Designing a minibinder against a Sulfolobaceae NADH:ubiquinone oxidoreductase-like protein

The target is the NADH:ubiquinone oxidoreductase-like 20kDa subunit domain-containing protein from Sulfolobaceae.

Target sequence: MDYCEVLEKVLKSNVVWIEAQSCSGESVSILKSGCKALDEMFFQSSPFKIFSLMCAEKSGLEYLKDVLSQEDFILVIEGAIPKDERLCYVGDMTCNELIMRLSQKAKAIIAVGSCAVNGGIIRELGYMGVREFLGKPVYEVPGCPASDKMMIAMIYQALAGGKP

Starting binder sequence: GFLSKDGSKDKLKEFADMAKEFAKKMAKKNGKNEKLANTAIDAINIFLSDDDDDDDVDAEDIFAFLLNLLKSVAKDNDDDEEEFQEIADAFF

Backbone model:
Amino acid sequence: MDYCEVLEKVLKSNVVWIEAQSCSGESVSILKSGCKALDEMFFQSSPFKIFSLMCAEKSGLEYLKDVLSQEDFILVIEGAIPKDERLCYVGDMTCNELIMRLSQKAKAIIAVGSCAVNGGIIRELGYMGVREFLGKPVYEVPGCPASDKMMIAMIYQALAGGKP
Amino acid sequence: GFLSKDGSKDKLKEFADMAKEFAKKMAKKNGKNEKLANTAIDAINIFLSDDDDDDDVDAEDIFAFLLNLLKSVAKDNDDDEEEFQEIADAFF
């Protein structure tokens, strides 16, 4: 199968993508793939969902309700997690608590980009990667920005039930 | 490191071809491995089929990524983990 065929399968799958503190734009990289299937899937209902913690267009409670209602999904985390949880809230829940709850429900967890892997360029500002935050192994796709081919390939493998 | 950056494209392709053959072997062994192996083969083929964007990605990162894919296939069976280690050792 080629990249666009794999991307189509990923976009038809139940994926929750969390945009935490990131300056590299991994989710944008996927959206700019140039695949015809992506254009069509974006205008149709898709179980692949992106939640930005840095852009709250919904109310905090409505956002939390939507995100926490997701079931049977692969969790993708873009961006770094603050060691001081007081730096990020969605409603009255810290971003750290939200990510922890999602991680406990997810079928697999994928950290994409250097910020999510090890804190990246903001590590010195008190940010950490997903593995450090959760205290357990996760899939990791390095890069600043991470390669769209690597990210999609890793999600595709996680959907098949591989272990990190 | 792994394959050096100065010769890495040819070595990376050789490793990806070996990784694909390992995954095909796992697909033949039993049905539980078949899905994991086929998804790994599809993932590896993404990197073998197209030259328009791979120049921006470090070859070392691609190599590490391919090793992780093979590891995920091998973790389903202890004997397969030993065979995976032999393949990885061939490129170190």
């Amino acid at each position: 199968m080629d990249y666009c065929e794999v991307l189509e399968k990923v976009l038809k799958s139940n994926v929750v993508w969390i945009e935490a503190q990131s300056c590299s734009g991994e989710s944008v990289s996927i959206l700019k793939s140039g695949c015809k299937a992506l254009d069509e899937m974006f205008f149709q209902s898709s179980p692949f969902k992106i939640f930005s913690l840095m852009c709250a267009e919904k109310s905090g409670l409505e956002y939390l309700k939507d995100v926490l209602s997701q079931e049977d999904f692969i969790l993708v985390i873009e961006g770094a997690i603050p060691k001081d949880e007081r730096l990020c809230y969605v409603g009255d829940m810290t971003c750290n608590e939200l990510i922890m709850r999602l991680s406990q429900k997810a079928k697999a967890i994928i950290a994409v980009g250097s910020c999510a892997v090890n804190g990246g360029i903001i590590r010195e500002l008190g940010y950490m990667g997903v593995r450090e935050f959760l205290g357990k192994p996760v899939y990791e796709v390095p890069g600043c920005p991470a390669s769209d081919k690597m990210m999609i390939a890793m999600i595709y493998q996680a959907l098949a039930g591989g272990k990190p | 490191g792994f394959l050096s950056k100065d010769g890495s494209k040819d070595k990376l392709k050789e490793f990806a071809d070996m990784a694909k053959e390992f995954a095909k072997k796992m697909a033949k062994k039993n049905g539980k491995n078949e899905k994991l192996a086929n998804t790994a083969i599809d993932a590896i083929n993404i990197f073998l089929s197209d030259d328009d964007d791979d120049d921006d990605v470090d070859a070392e990162d691609i190599f590490a990524f391919l090793l992780n894919l093979l590891k995920s296939v091998a973790k389903d069976n202890d004997d397969d983990e030993e065979e995976f280690q032999e393949i990885a050792d061939a490129f170190f």

All structures and changes in binding described here are computed, not measured.

L69V shortens a leucine in the binder's helix 3 that rests against the target's Q157. Is this variant predicted to bind more tightly than the starting design? No, binding is essentially unchanged. Valine still reaches Q157, which may be all this position needs, although binder I62 loses touch with target M150. The starting sequence remains the working design.

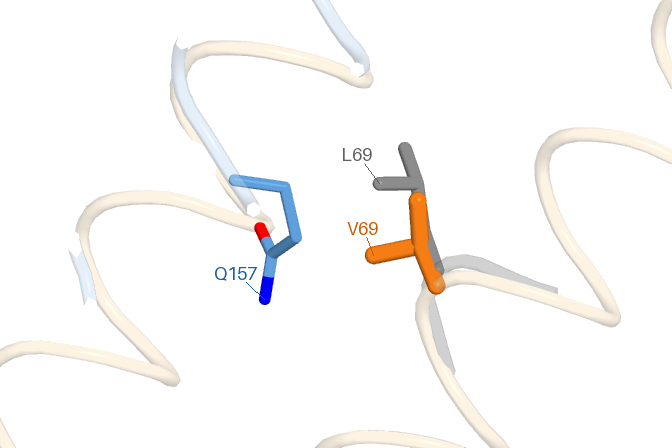
L69V beside target Q157, with the old side chain in gray, the new one in orange and target residues in blue. Each close-up shows one of several predicted models, with close polar atoms joined by dashes; the description keeps to bonds found in a majority of the models.

D53M removes a negative charge from a binder loop close to the target's likewise negative D148. Does the prediction have it favouring binding or disfavouring it? Neither, it seems, and D53 stays. Methionine finds no lasting partner and binder V57 slips off target M150, so any relief from repulsion may be small or cancelled out.

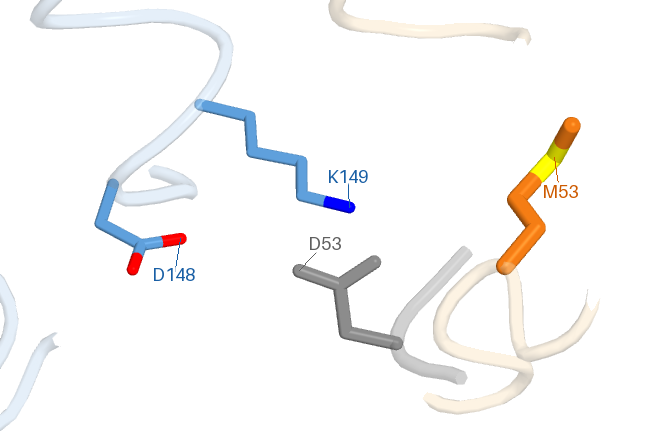
D53M with target D148 and K149.

A40L+I46L+D50M alters two residues in the binder's helix 2 and one in the following loop. A40 makes a backbone hydrogen bond to target Q157, I46 lies against target Y3, V6 and A153, and D50 grazes target K149. True or false: the variant would boost predicted affinity? False; it drops sharply, and the variant is discarded. No reliable bound arrangement emerges. Leucine may crowd position 40, but the three effects cannot be separated.

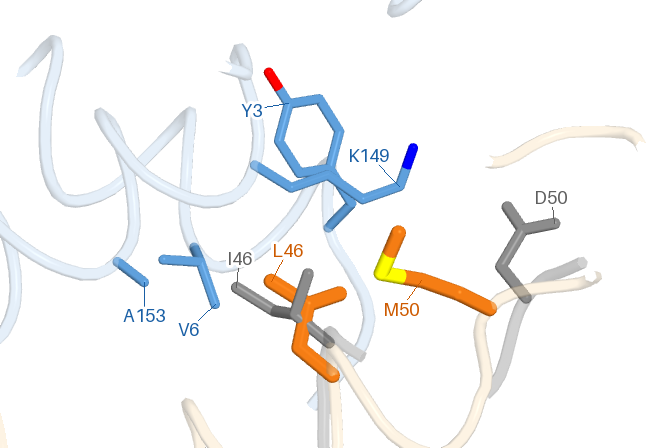
I46L and D50M with target Y3, V6, K149 and A153.

D61N neutralizes an aspartate in binder helix 3 that only brushes target P142 and M150. Is its computed effect on affinity positive, negative or null? Negative, so D61 stays. The complex can no longer be modelled with confidence, which such faint contacts do not explain.

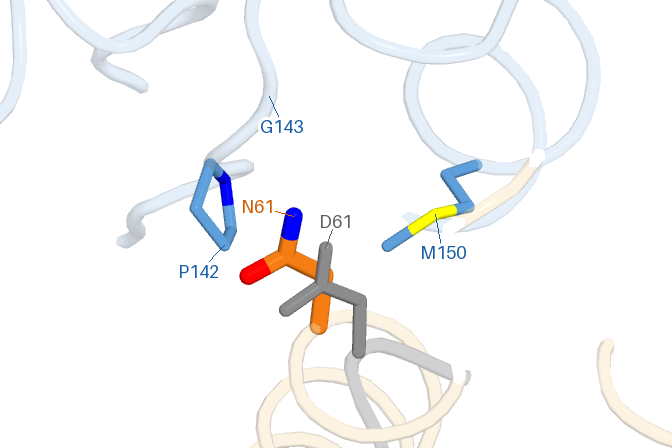
D61N with target P142, G143 and M150.

T39E+A40T+I46L falls entirely in binder helix 2. T39 sits against target Y156 and A160, A40 bonds through its backbone to target Q157, and I46 covers target Y3, V6 and A153. Is this variant expected to bind more tightly than the working design? No; binding is far weaker, with no dependable placement on the target, and all three replacements are dropped. Both variants that enlarge A40 also carry I46L, so either change could be responsible, as could the new charge at 39.

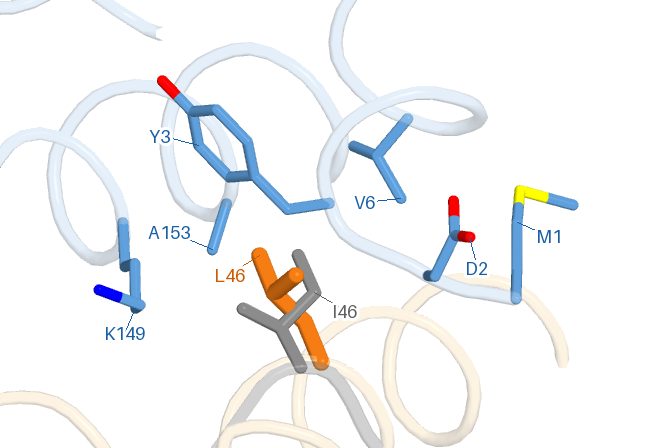
I46L with nearby target residues, including Y3, V6 and A153.

N68Q lengthens a side chain in binder helix 3 that has no consistent contact with the target. In the model, does it favour binding or disfavour it? It favours it, and Q68 enters the working design. Glutamine hydrogen-bonds to the backbone of target E140 and leans on E140 and M154. Its extra methylene probably lets the same amide group reach a strand that asparagine falls short of.

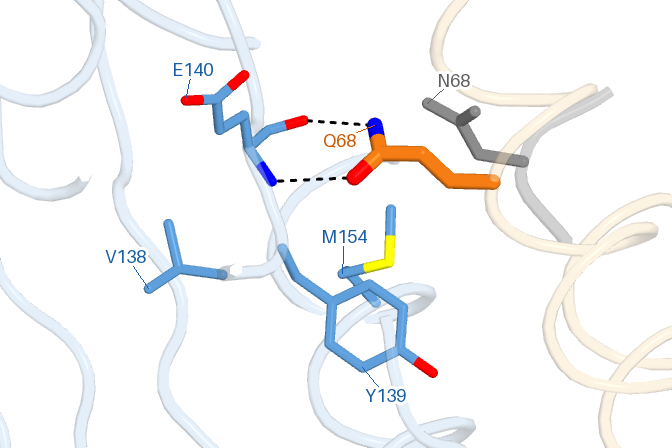
N68Q with target V138, Y139, E140 and M154.

S4P replaces a loop serine near the binder's N-terminus that makes no regular target contact. True or false: it would raise computed affinity? False; affinity stays level, and S4 remains. Proline also stays clear of the target, so stiffening this loop seems to matter little.

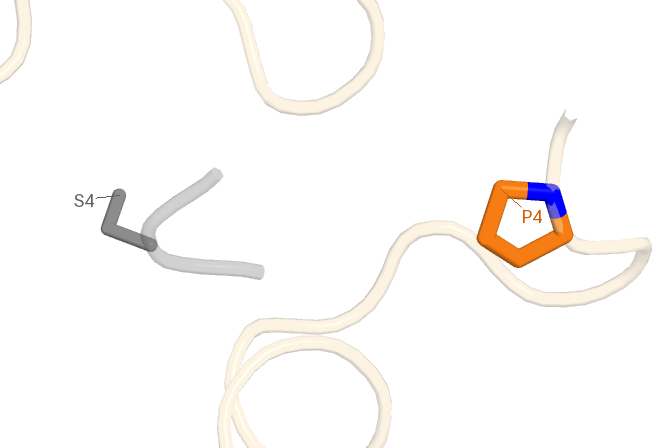
S4P, with the old binder laid onto the new pose and no target residue close enough to draw.

D61N+F65V+D89K changes binder helices 3 and 4. In the working design, D61 touches target P142, F65 lies on target M150, A153 and M154, and D89 has no stable partner on the target. Is the predicted effect on affinity positive, negative or null? Positive, and all three are carried forward.

N61 stays on P142 and K89 remains out of contact. V65 keeps both methionines and trades A153 for target V141, while binder F47 picks up A153. The smaller side chain may let the helices settle more snugly, but no single replacement can be credited. D61N scored a predicted loss on its own earlier, so its effect may depend on the residues around it.

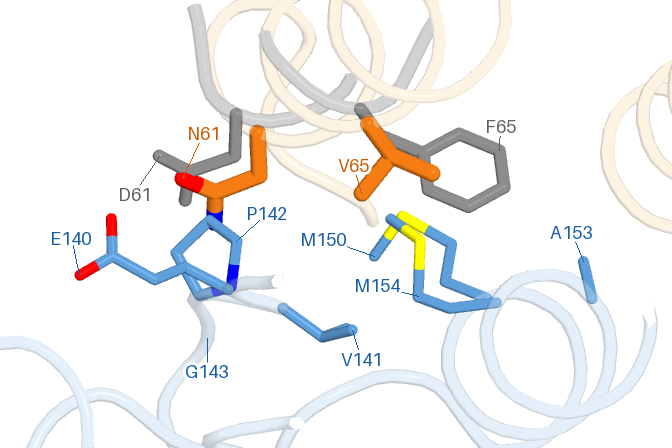
F65V and D61N with nearby target residues, including V141, P142, M150, A153 and M154.

T39A trims the binder threonine that meets target Y156 and A160. Does this variant bind more tightly than the working design in the prediction? No, binding is about the same, and T39 is retained. Alanine keeps Y156 but gives up A160. Elsewhere, binder D42 bonds to the backbone of target M1, and binder N61 and I62 reach target M150, perhaps making up the difference.

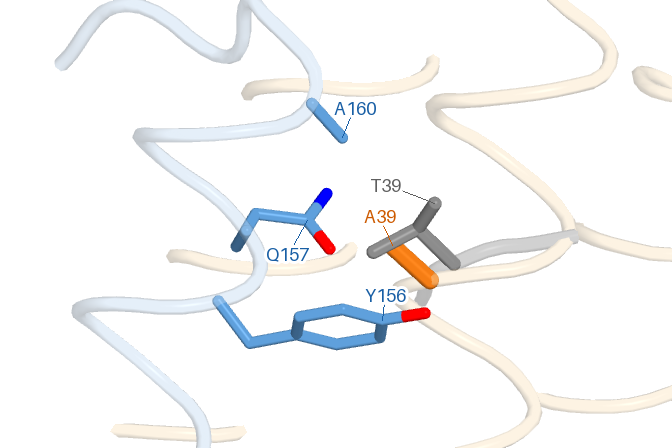
T39A with target Y156, Q157 and A160.

T39Q+D52F+V65P changes the binder's T39, on target Y156 and A160, its D52, a loop residue without a firm target contact, and its V65, on target V141, M150 and M154. Is it expected to favour binding or disfavour it? It disfavours it heavily, and none of it is kept. No convincing complex forms. Proline lacks the backbone NH that a helix needs and is a likely culprit within helix 3, though the other replacements may contribute.

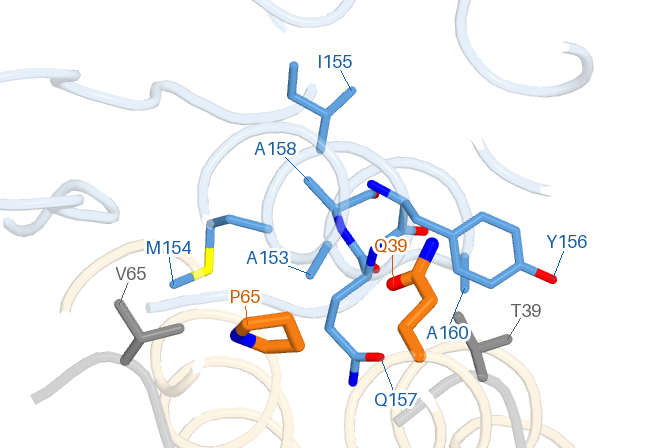
V65P and T39Q, laid onto the earlier design's pose, with target residues including A153, M154, Y156 and A160.

F47L replaces an aromatic ring in binder helix 2 that presses on target K149, M150 and A153. True or false: it would boost modelled affinity? True, affinity goes up, and L47 joins the working design. Leucine keeps M150 and A153 and leaves K149. Binder N61 gains target M150, while binder Q68 loses target Y139. A smaller hydrophobic group probably fits around M150 more comfortably than a rigid ring.

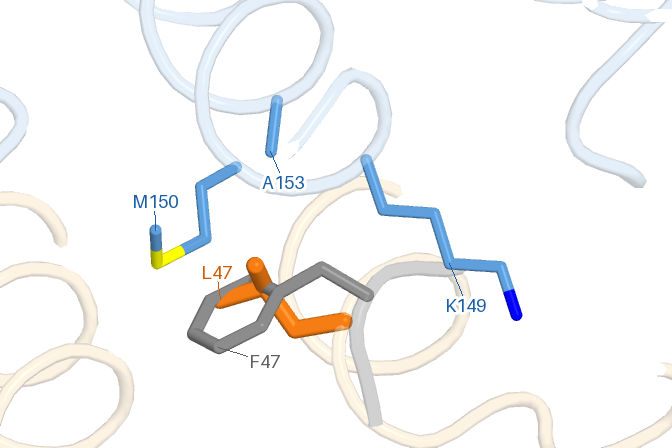
F47L with target K149, M150 and A153.

M26A+L36R+K75Q spans three parts of the binder. M26, in helix 1, has no persistent target contact. L36, in helix 2, makes a backbone hydrogen bond to target Q157 and lies along target A160, G161 and G162. K75, in a loop, bonds to the backbone of target P164. Is the computed effect on affinity positive, negative or null? Positive, and the working design takes all three.

A26 stays out of contact, and R36 preserves the leucine's interactions. Q75 rests on target G162 and K163 and bonds to the K163 backbone. Binder A64, K71 and S72 gain packing on target P142, P164 and Q157 respectively, though S72 leaves target Y139. A closer fit to the target's C-terminal loop is a plausible reason, but the credit belongs to the set.

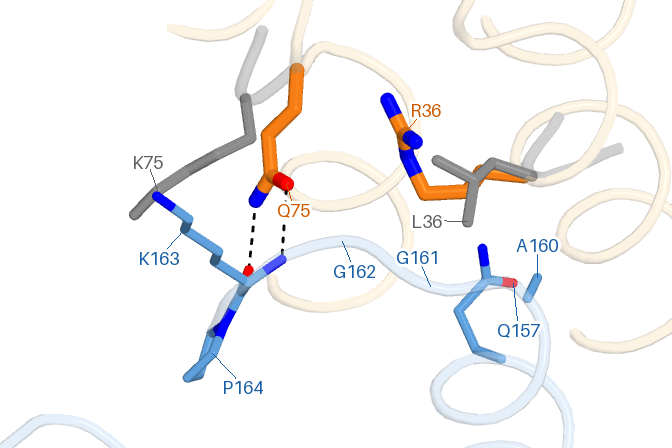
L36R and K75Q with target Q157 and A160 through P164.

A40P changes the helix 2 alanine whose backbone bonds to target Q157. Is this variant predicted to bind more tightly than the working design? No; binding is much weaker, and A40 stays. Proline touches Q157 but loses the hydrogen bond. Binder R36 also loses its bond to Q157 and its contact with target G161, and binder K35 leaves target A160. Proline likely distorts this end of the helix, and new contacts along helix 3 do not compensate.

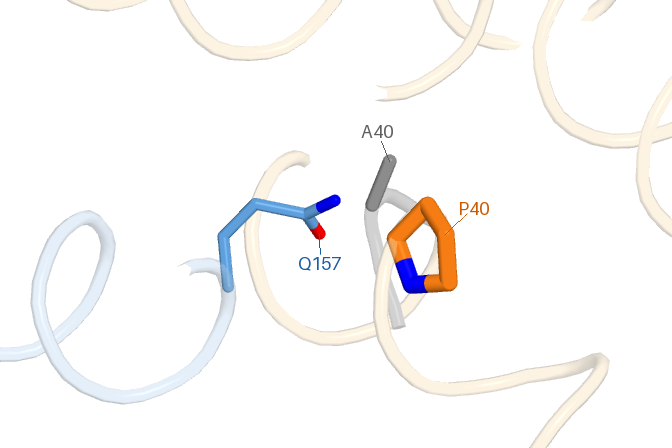
A40P beside target Q157.

V65Y puts an aromatic ring where the binder's valine now meets target M150 and M154. Does the model have it favouring binding or disfavouring it? Disfavouring it, so V65 is retained. Tyrosine keeps both methionines, adds target A153 and bonds to the backbone of A153 and M154. However, binder A43 and L47 both lose A153, and binder D42 shifts from target M1 to Y156. The ring seems to gain its contacts by displacing helix 2.

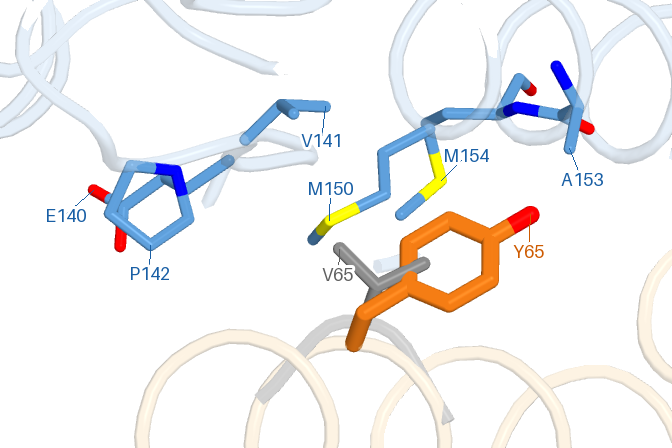
V65Y with nearby target residues, including M150, A153 and M154.

D58E lengthens an acidic binder loop residue that has no sustained contact with the target. True or false: it would increase predicted affinity? False; affinity holds level, and D58 stays. Glutamate finds no partner either, which probably explains the result, and binder A64 parts from target P142 at no evident cost.

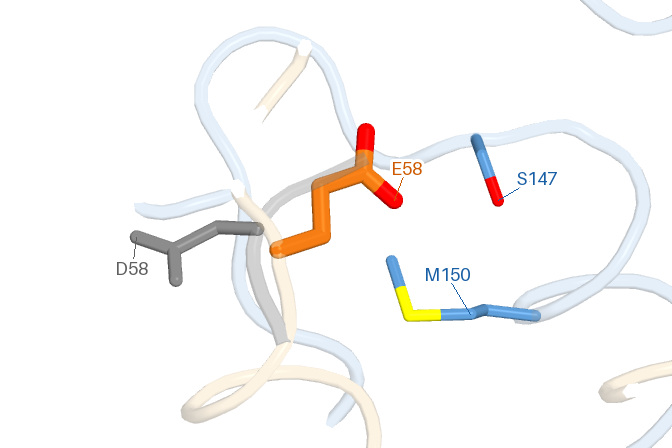
D58E with target S147 and M150.

L69I reshapes the binder leucine lying against target Q157. Is the expected effect on affinity positive, negative or null? Null, so L69 remains. Isoleucine still meets Q157, while binder V65 gains target V141 and binder S72 loses its hydrogen bond to Q157. As with valine, the exact aliphatic shape appears unimportant here.

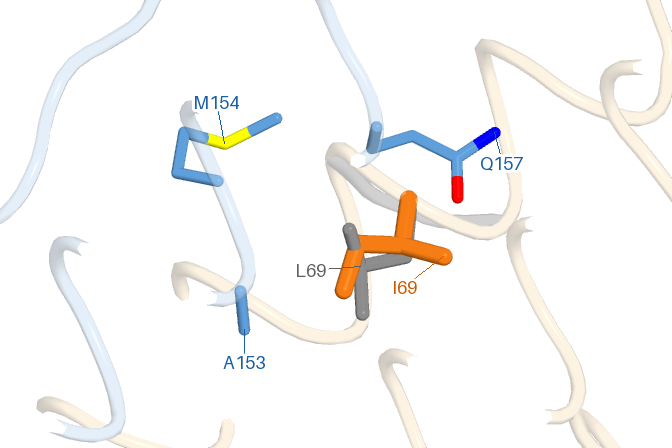
L69I with target A153, M154 and Q157.

The best design overall carries M26A+L36R+F47L+D61N+F65V+N68Q+K75Q+D89K. It is predicted to bind far better than the start, with a confidently modelled interface.

Final binder sequence: GFLSKDGSKDKLKEFADMAKEFAKKAAKKNGKNEKRANTAIDAINILLSDDDDDDDVDAENIFAVLLQLLKSVAQDNDDDEEEFQEIAKAFF

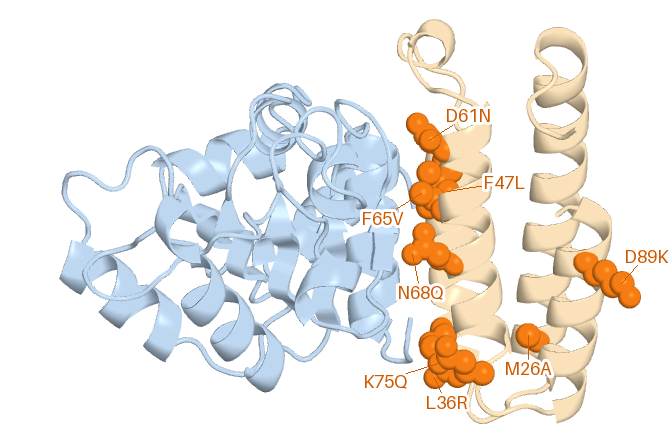
The whole final complex, with the target in pale blue, the binder in pale orange and side chains that differ from the start as orange spheres.

What does this target want from a binder? The predictions favour binder helices 2 and 3 lying against the target helix that bears M150, A153, M154 and Q157. Modest hydrophobic side chains suit the centre: leucine does better than phenylalanine at binder position 47, and valine better than tyrosine at 65. Binder A43 covers target A153, and I46 meets target Y3, V6 and K149. Position 69 accepts leucine, isoleucine or valine, and 39 accepts threonine or alanine.

Around that centre, the predictions favour hydrogen bonds. Glutamine at binder position 68 reaches the backbone of target E140, and binder R36, A40 and S72 all bond to target Q157. Binder R36 and Q75 line the target's C-terminal loop and N61 meets target P142 and M150, though these three help only as members of combined variants.

The predictions argue against proline within the contacting helices and against bulky rings near target M150 and A153. Enlarging binder A40 or replacing I46 calls for caution, although those changes appear only alongside others. The loop replacements tried at binder positions 4, 53 and 58 make no lasting target contact and bring no predicted gain.